# Editing a nanobody against a glutaredoxin domain-containing protein

The target is a glutaredoxin domain-containing protein from Methanomicrobiales: MAEVIVYSQKEHPQCEELKGVLREQGVSYREINIHNPEAVIALKEQGCTALEPPVISVRSGNRIQNVLTNDDLFWDGTLIREAVLDLAGKTSSVIT

The starting nanobody, numbered sequentially along its chain: EVQLVESGGGLVQAGGSLRLSCVASGITISDNKLAWYRQPPGNERDWVATIMDGSTYYADSVKGRFTVSRDNAKNTLYLQMNSLEPEDTATYYCWDKDNKIWGQGTLVTVSS

Backbone model:
Amino acid sequence: MAEVIVYSQKEHPQCEELKGVLREQGVSYREINIHNPEAVIALKEQGCTALEPPVISVRSGNRIQNVLTNDDLFWDGTLIREAVLDLAGKTSSVIT
Amino acid sequence: EVQLVESGGGLVQAGGSLRLSCVASGITISDNKLAWYRQPPGNERDWVATIMDGSTYYADSVKGRFTVSRDNAKNTLYLQMNSLEPEDTATYYCWDKDNKIWGQGTLVTVSS
Repeated sequence: MAEVIVYSQKEHPQCEELKGVLREQGVSYREINIHNPEAVIALKEQGCTALEPPVISVRSGNRIQNVLTNDDLFWDGTLIREAVLDLAGKTSSVIT
Repeated sequence: EVQLVESGGGLVQAGGSLRLSCVASGITISDNKLAWYRQPPGNERDWVATIMDGSTYYADSVKGRFTVSRDNAKNTLYLQMNSLEPEDTATYYCWDKDNKIWGQGTLVTVSS
């Protein structure tokens, strides 16, 4: 099962903006502090090194499928909402 | 010399179409994170469309009317603008996020 993971920092405006988009769209996600050692290890596995929060990723089964870093998400201060939703759609709420 | 050069701007009537081109020289833009921005007269530069990681994204105000694409063989980024409205009047810029380079801009004027 795919899950959305947000690597964040408390009281960070861009992190709040990202989480706001996810909540508005009803996307379930797990949050971990980006400075947590587990977060550092997980991000290194995806080839991400020195990172500014937020970072959002999808893990599907044993595979880490997608990562959008702060630089991917915010273009001249604008959050690319559709990129977030496209990534979140990879966890797909399948209607059965 | 590294530069991005926009072209294809001009005067068009509302409801019309234009195709903008952004030709890169001195760099290769294939696989780069690229965008179009626009600056309406007397206003700040606004994000229009992005192409990254095989996907395209659009500002709500242009979704369904504008299409961003890339021709790697020509080292060129395109913006197809359909159903133009007077509110689309602006100087359009291309932006290569990986190289942090702006183009010089091309003016689009949409008359009613």

All structures here are computed, and each effect on binding is a prediction from how a model judges the interface, with nothing measured.

## 1. S55R

What happens when S55R puts an arginine into the binder's CDR2? The edit is computed to be neutral. Serine has no steady partner on the target, whereas arginine reaches target D86 and forms a salt bridge. An exposed charge pair may gain little over being surrounded by water. The starting sequence remains the working design.

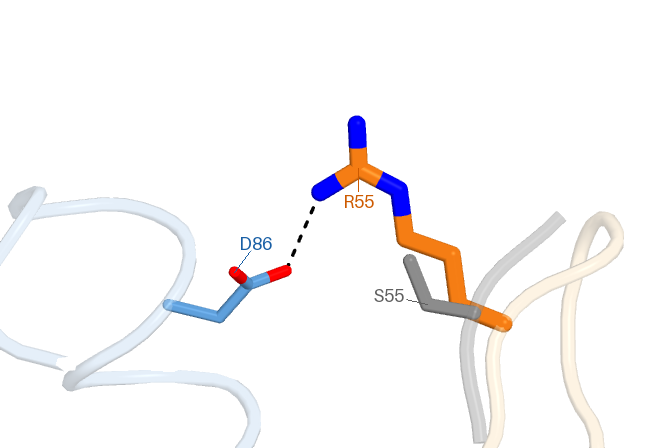
S55R near target D86, with the old side chain in gray, the new one in orange and target residues in blue. Throughout, dashed lines are the polar contacts of just the one model drawn; the text goes by what most predictions agree on, which may be fewer bonds.

## 2. K97W

How does K97W, in CDR3, fare? It is computed to be strongly unfavorable and is dropped. The lysine hydrogen-bonds to the backbone of target D71 and F74 and rests against D71 and W75. With tryptophan, the binder cannot be placed reliably. A bulky ring probably cannot replace a slender chain whose charged tip reaches backbone oxygens.

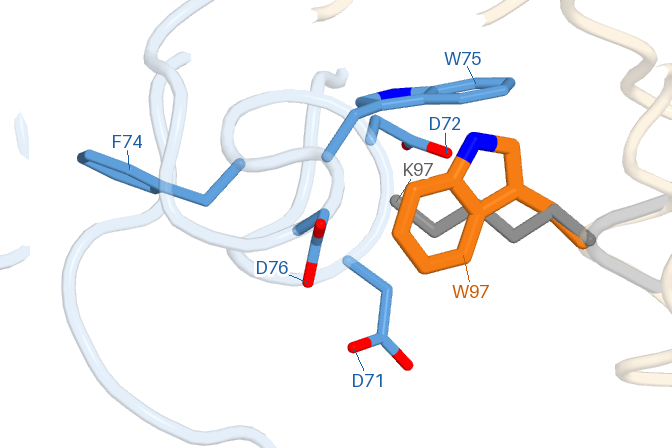
K97W overlaid on the earlier pose, with target D71, D72, F74, W75 and D76.

## 3. Y57N

What would you expect from Y57N in CDR2? This candidate is computed to be strongly unfavorable, so tyrosine stays. Its ring lies across target I80, E82, A83 and D86, and it hydrogen-bonds to D86. The variant yields no trustworthy complex. Asparagine can form hydrogen bonds too, but it is likely too small to cover that surface.

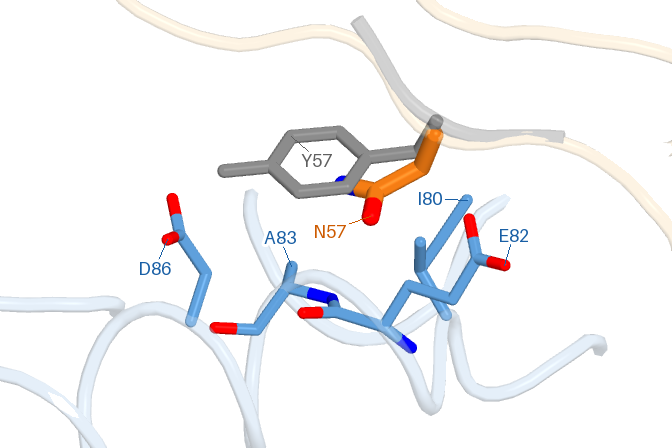
Y57N overlaid on the earlier pose, with target I80, E82, A83 and D86.

## 4. M52H

And what of M52H, in the same loop? The edit is computed to be unfavorable and is set aside. Methionine nestles against target D72 and W75, while the histidine variant has no dependable placement. A rigid, polar ring may fit beside the target's tryptophan less well than a flexible, nonpolar chain.

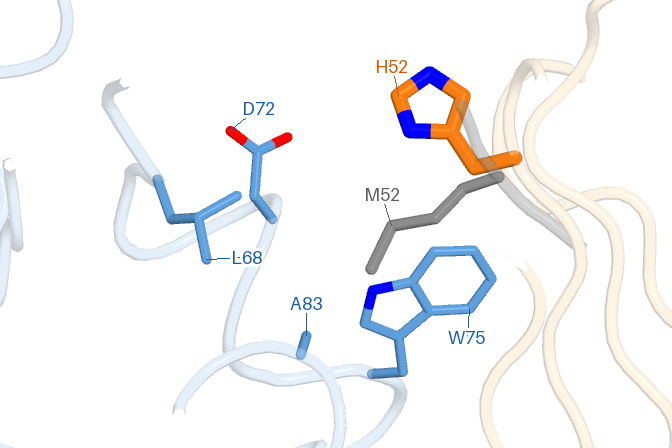
M52H with target L68, D72, W75 and A83.

## 5. S55G

What follows when S55G removes a CDR2 side chain? The result is computed to be neutral, and the working design is unchanged. Neither residue holds a steady contact with the target. Elsewhere, binder K33 gains a salt bridge to target D71 and binder W95 meets target D76, but binder D98 approaches the like-charged target D71.

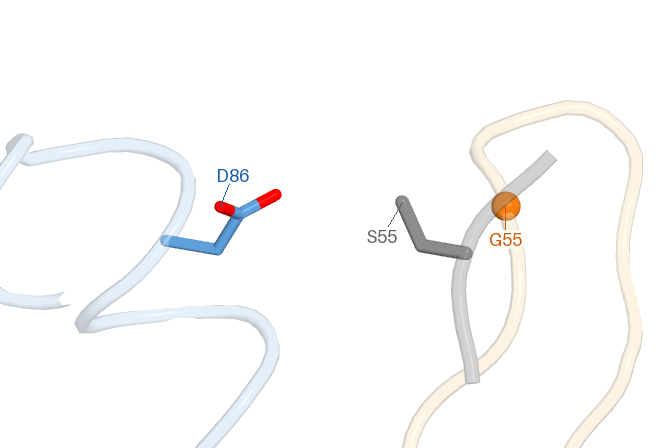
S55G near target D86.

## 6. M52I

How does the CDR2 edit M52I compare with the working design? It is computed to be unfavorable, and methionine is kept. The model cannot settle on a complex, so what becomes of the contacts with target D72 and W75 is unknown. Since both isoleucine and histidine fall short, methionine's reach and unbranched shape may matter beyond its being nonpolar.

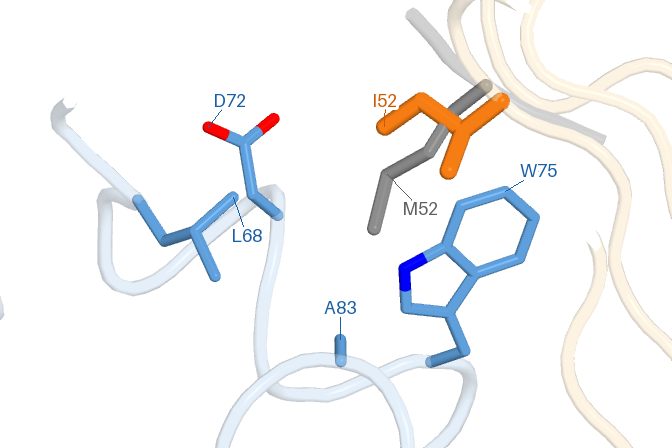
M52I with target L68, D72, W75 and A83.

## 7. K97P

What does K97P do in CDR3? Proline is computed to be unfavorable here and is not adopted. No reliable arrangement emerges, but proline has no way to donate lysine's hydrogen bonds to the backbone of target D71 and F74. Together with K97W, this suggests that the site suits a long chain with a positive tip.

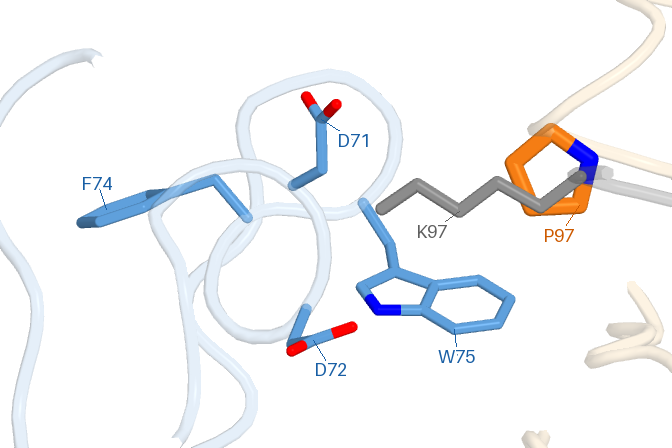
K97P overlaid on the earlier pose, with target D71, D72, F74 and W75.

## 8. K33M

Turning to CDR1, what do you make of K33M? The candidate is computed to be unfavorable and is discarded. Lysine forms a salt bridge with target D72 and leans on target W75. The variant's placement is uncertain. Methionine is similar in length but uncharged, which points to the missing charge as the likely cause.

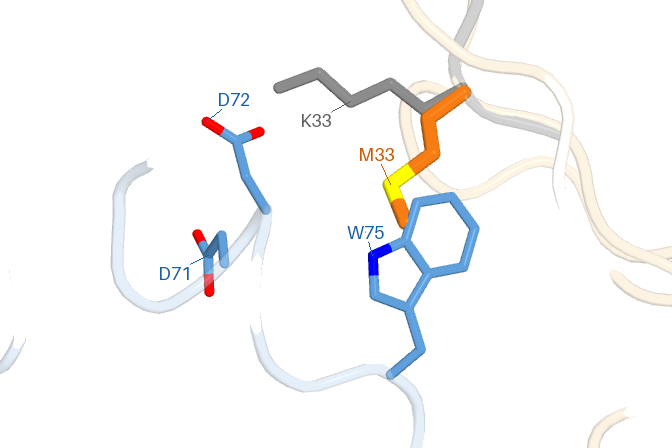
K33M overlaid on the earlier pose, with target D71, D72 and W75.

## 9. Y58F

What comes of taking a hydroxyl out of CDR2 with Y58F? The edit is computed to be neutral, and tyrosine remains. Binder Y58 hydrogen-bonds to target E82 through its own backbone, so that bond does not use the hydroxyl. Phenylalanine only grazes E82, suggesting that neither the hydroxyl nor the bond contributes much.

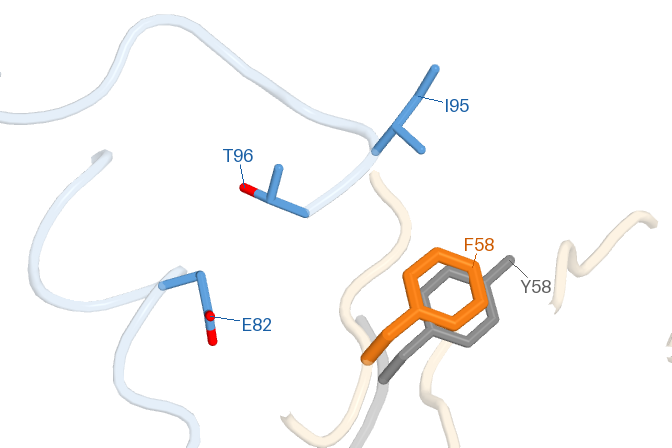
Y58F with target E82, I95 and T96.

## 10. T50I

Where does T50I, in CDR2, leave the binder? It is computed to be strongly favorable, and this candidate becomes the working design. Threonine touches target W75, and isoleucine keeps that contact while also reaching target I80. Both residues branch near the backbone, but isoleucine trades the hydroxyl for more hydrocarbon, probably filling out a hydrophobic patch.

Nearby charges shift too. Binder K33 gains a salt bridge to target D71, while binder D53 and D98 come close to the like-charged target D72 and D71, respectively.

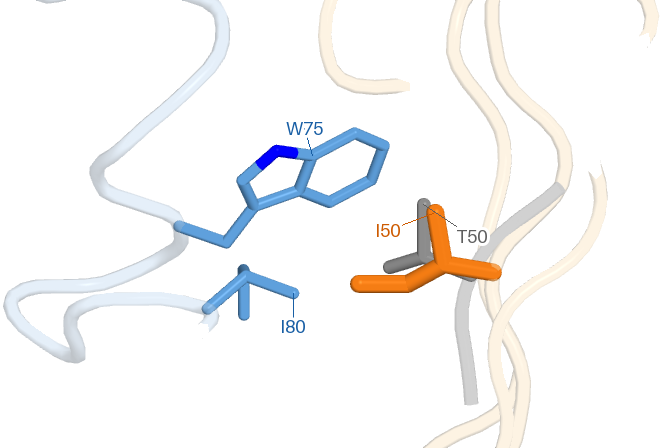
T50I with target W75 and I80.

## 11. S55R

With I50 in the binder, what does S55R do? It is again computed to be neutral and is left out. Where serine has no lasting contact, arginine lies against target D86 and forms a salt bridge with it, and binder Y57 regains a hydrogen bond to the same residue. Added contacts need not mean stronger predicted binding.

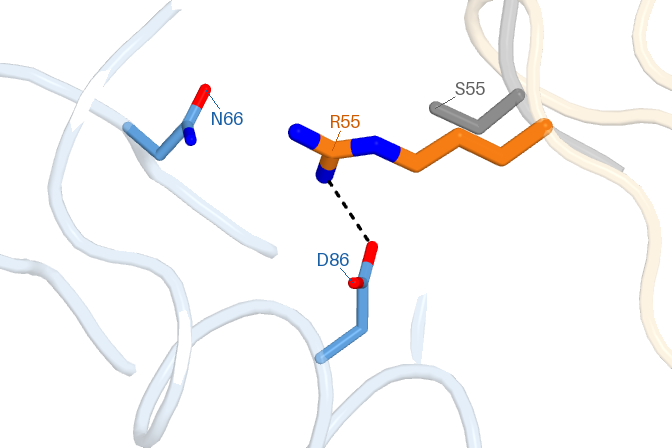
S55R with target N66 and D86.

## 12. D53K

What happens when D53K reverses a charge in CDR2? The edit is computed to be favorable and joins T50I in the working design. Aspartate sits close to target D72, negative beside negative, whereas lysine has no steady partner. The gain therefore probably reflects relief from repulsion, perhaps helped by a general attraction to this acidic surface. Binder Y57 also picks up its hydrogen bond to target D86, and binder W95 comes against target D76.

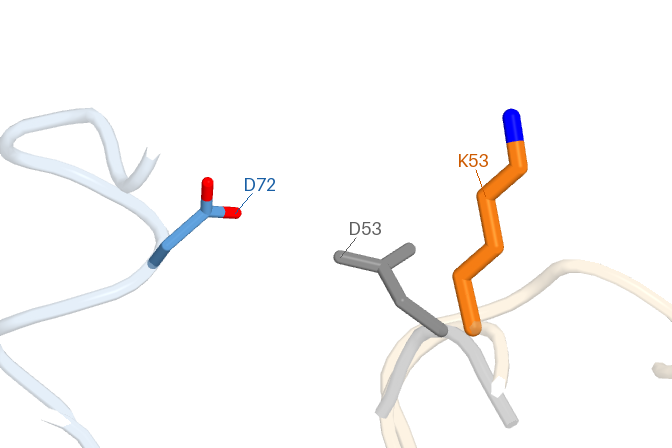
D53K near target D72.

## 13. K33R

How does CDR1 respond to K33R? The exchange is computed to be neutral, so lysine stays. Both residues form salt bridges with target D71 and D72 and rest on W75, so either positive side chain seems to serve.

Elsewhere, binder Y57 meets target I80 and binder K63 pairs with target E82. In return, binder Y37, R45 and W47 lose their respective links to the target's W75 backbone, D76 and E82.

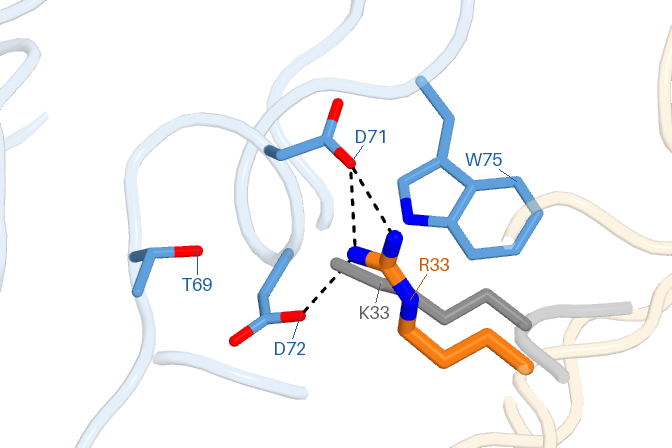
K33R with target T69, D71, D72 and W75.

## 14. K33Y

And if the edit at that position is K33Y? This candidate is computed to be strongly unfavorable and is not carried forward. Tyrosine still lies against target W75, but a hydrogen bond to target D72 replaces the salt bridges to D71 and D72. Binder K63 pairs with target E82 and binder D98 no longer crowds target D71, apparently without making up the loss. Taken together, methionine, arginine and tyrosine suggest that positive charge is what counts here.

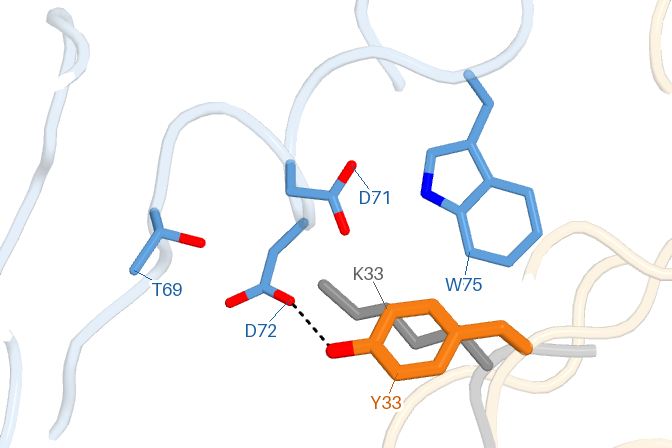
K33Y with target T69, D71, D72 and W75.

## 15. I50D

What would you predict for I50D in CDR2? It is computed to be strongly unfavorable, and the working design keeps isoleucine. That side chain sits against target W75 and I80, while the aspartate variant gives no credible complex. Burying a charge against nonpolar groups is costly, which fits the reading that this site prefers hydrocarbon, tolerates threonine and resists an acid.

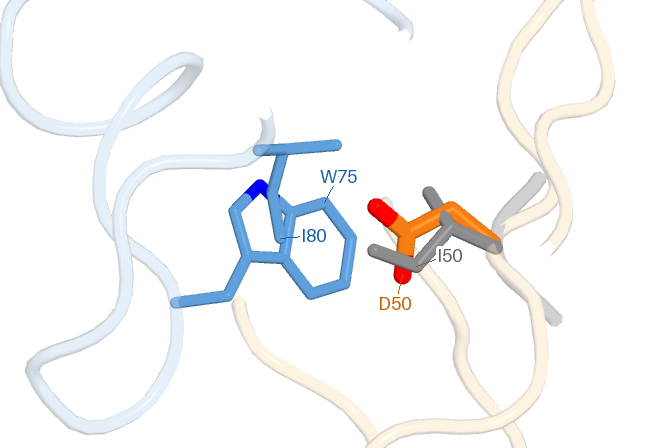
I50D overlaid on the earlier pose, with target W75 and I80.

## 16. Y57N

How does Y57N fare in a binder carrying I50 and K53? The edit is computed to be strongly unfavorable here too, and is dropped. Tyrosine covers target E82, A83 and D86 and hydrogen-bonds to D86. With asparagine, the binder's placement is again unreliable, so the other CDR2 edits do not seem to make the ring dispensable.

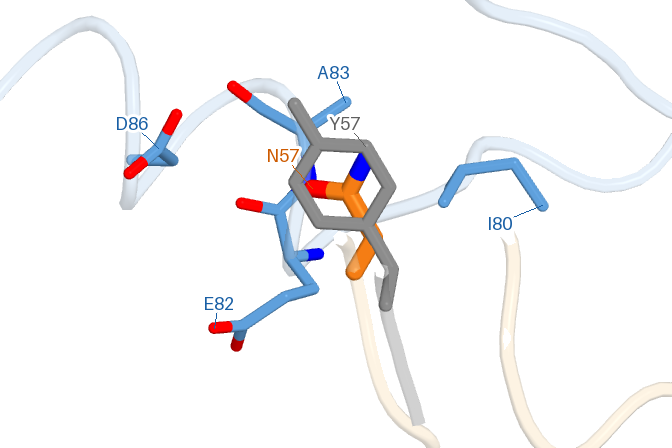
Y57N with target I80, E82, A83 and D86.

## 17. S55G

What does S55G do to this working design? It is computed to be neutral, and serine stays. Serine only brushes target D86, and glycine makes no steady contact. Binder K33 settles against target D71 and D72, and binder Y37 moves its hydrogen bond from the target's W75 backbone to D76. Binder R45 loses its salt bridge to target D76, and binder W47 leaves target E82.

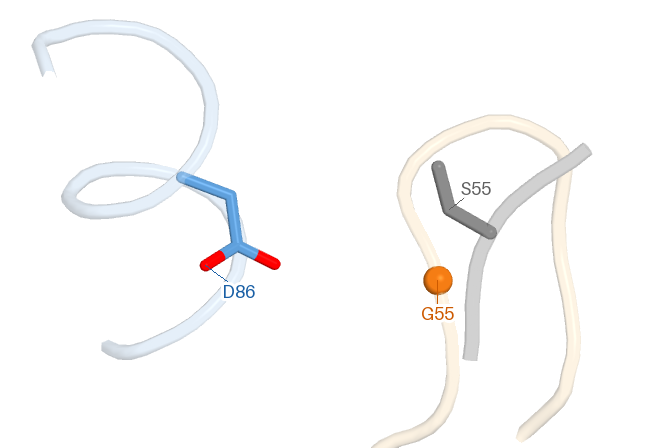
S55G near target D86.

## What this target wants from a binder

The best design overall carries T50I/D53K: EVQLVESGGGLVQAGGSLRLSCVASGITISDNKLAWYRQPPGNERDWVAIIMKGSTYYADSVKGRFTVSRDNAKNTLYLQMNSLEPEDTATYYCWDKDNKIWGQGTLVTVSS

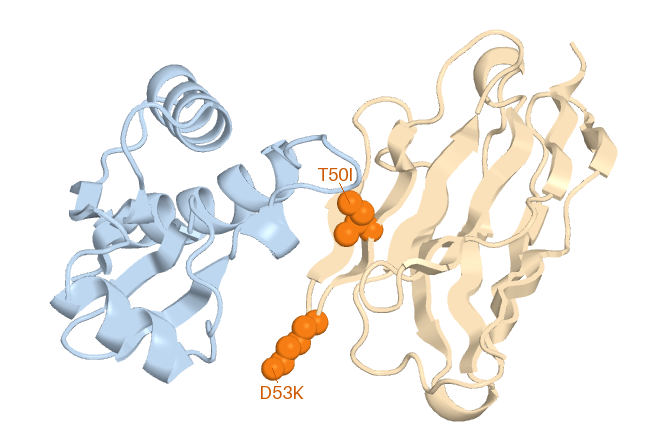
The whole final complex, with the target in pale blue, the binder in pale orange and the T50I/D53K side chains as orange spheres.

Against the start, this design is computed to be far more favorable, although its predicted interface is only moderately confident.

The target offers a nonpolar patch, W75 and I80, among the acidic residues D71, D72, D76, E82 and D86. On that patch, the predictions favor a hydrophobic isoleucine at binder position 50 and a flexible methionine at 52. Binder A35, Y37, W47 and W95 also contact the patch, but no edit tests them.

Toward target D71 and D72, the predictions favor lysine or arginine at binder position 33, and lysine over aspartate at 53. They also favor lysine at binder position 97, where it reaches the target's backbone, and tyrosine at 57, where it spans the target helix bearing E82, A83 and D86. Binder positions 55 and 58 are indifferent to the edits tried.

The predictions argue against acids at binder positions 50 and 53, uncharged residues at 33, histidine or isoleucine at 52, a short polar side chain at 57, and tryptophan or proline at 97.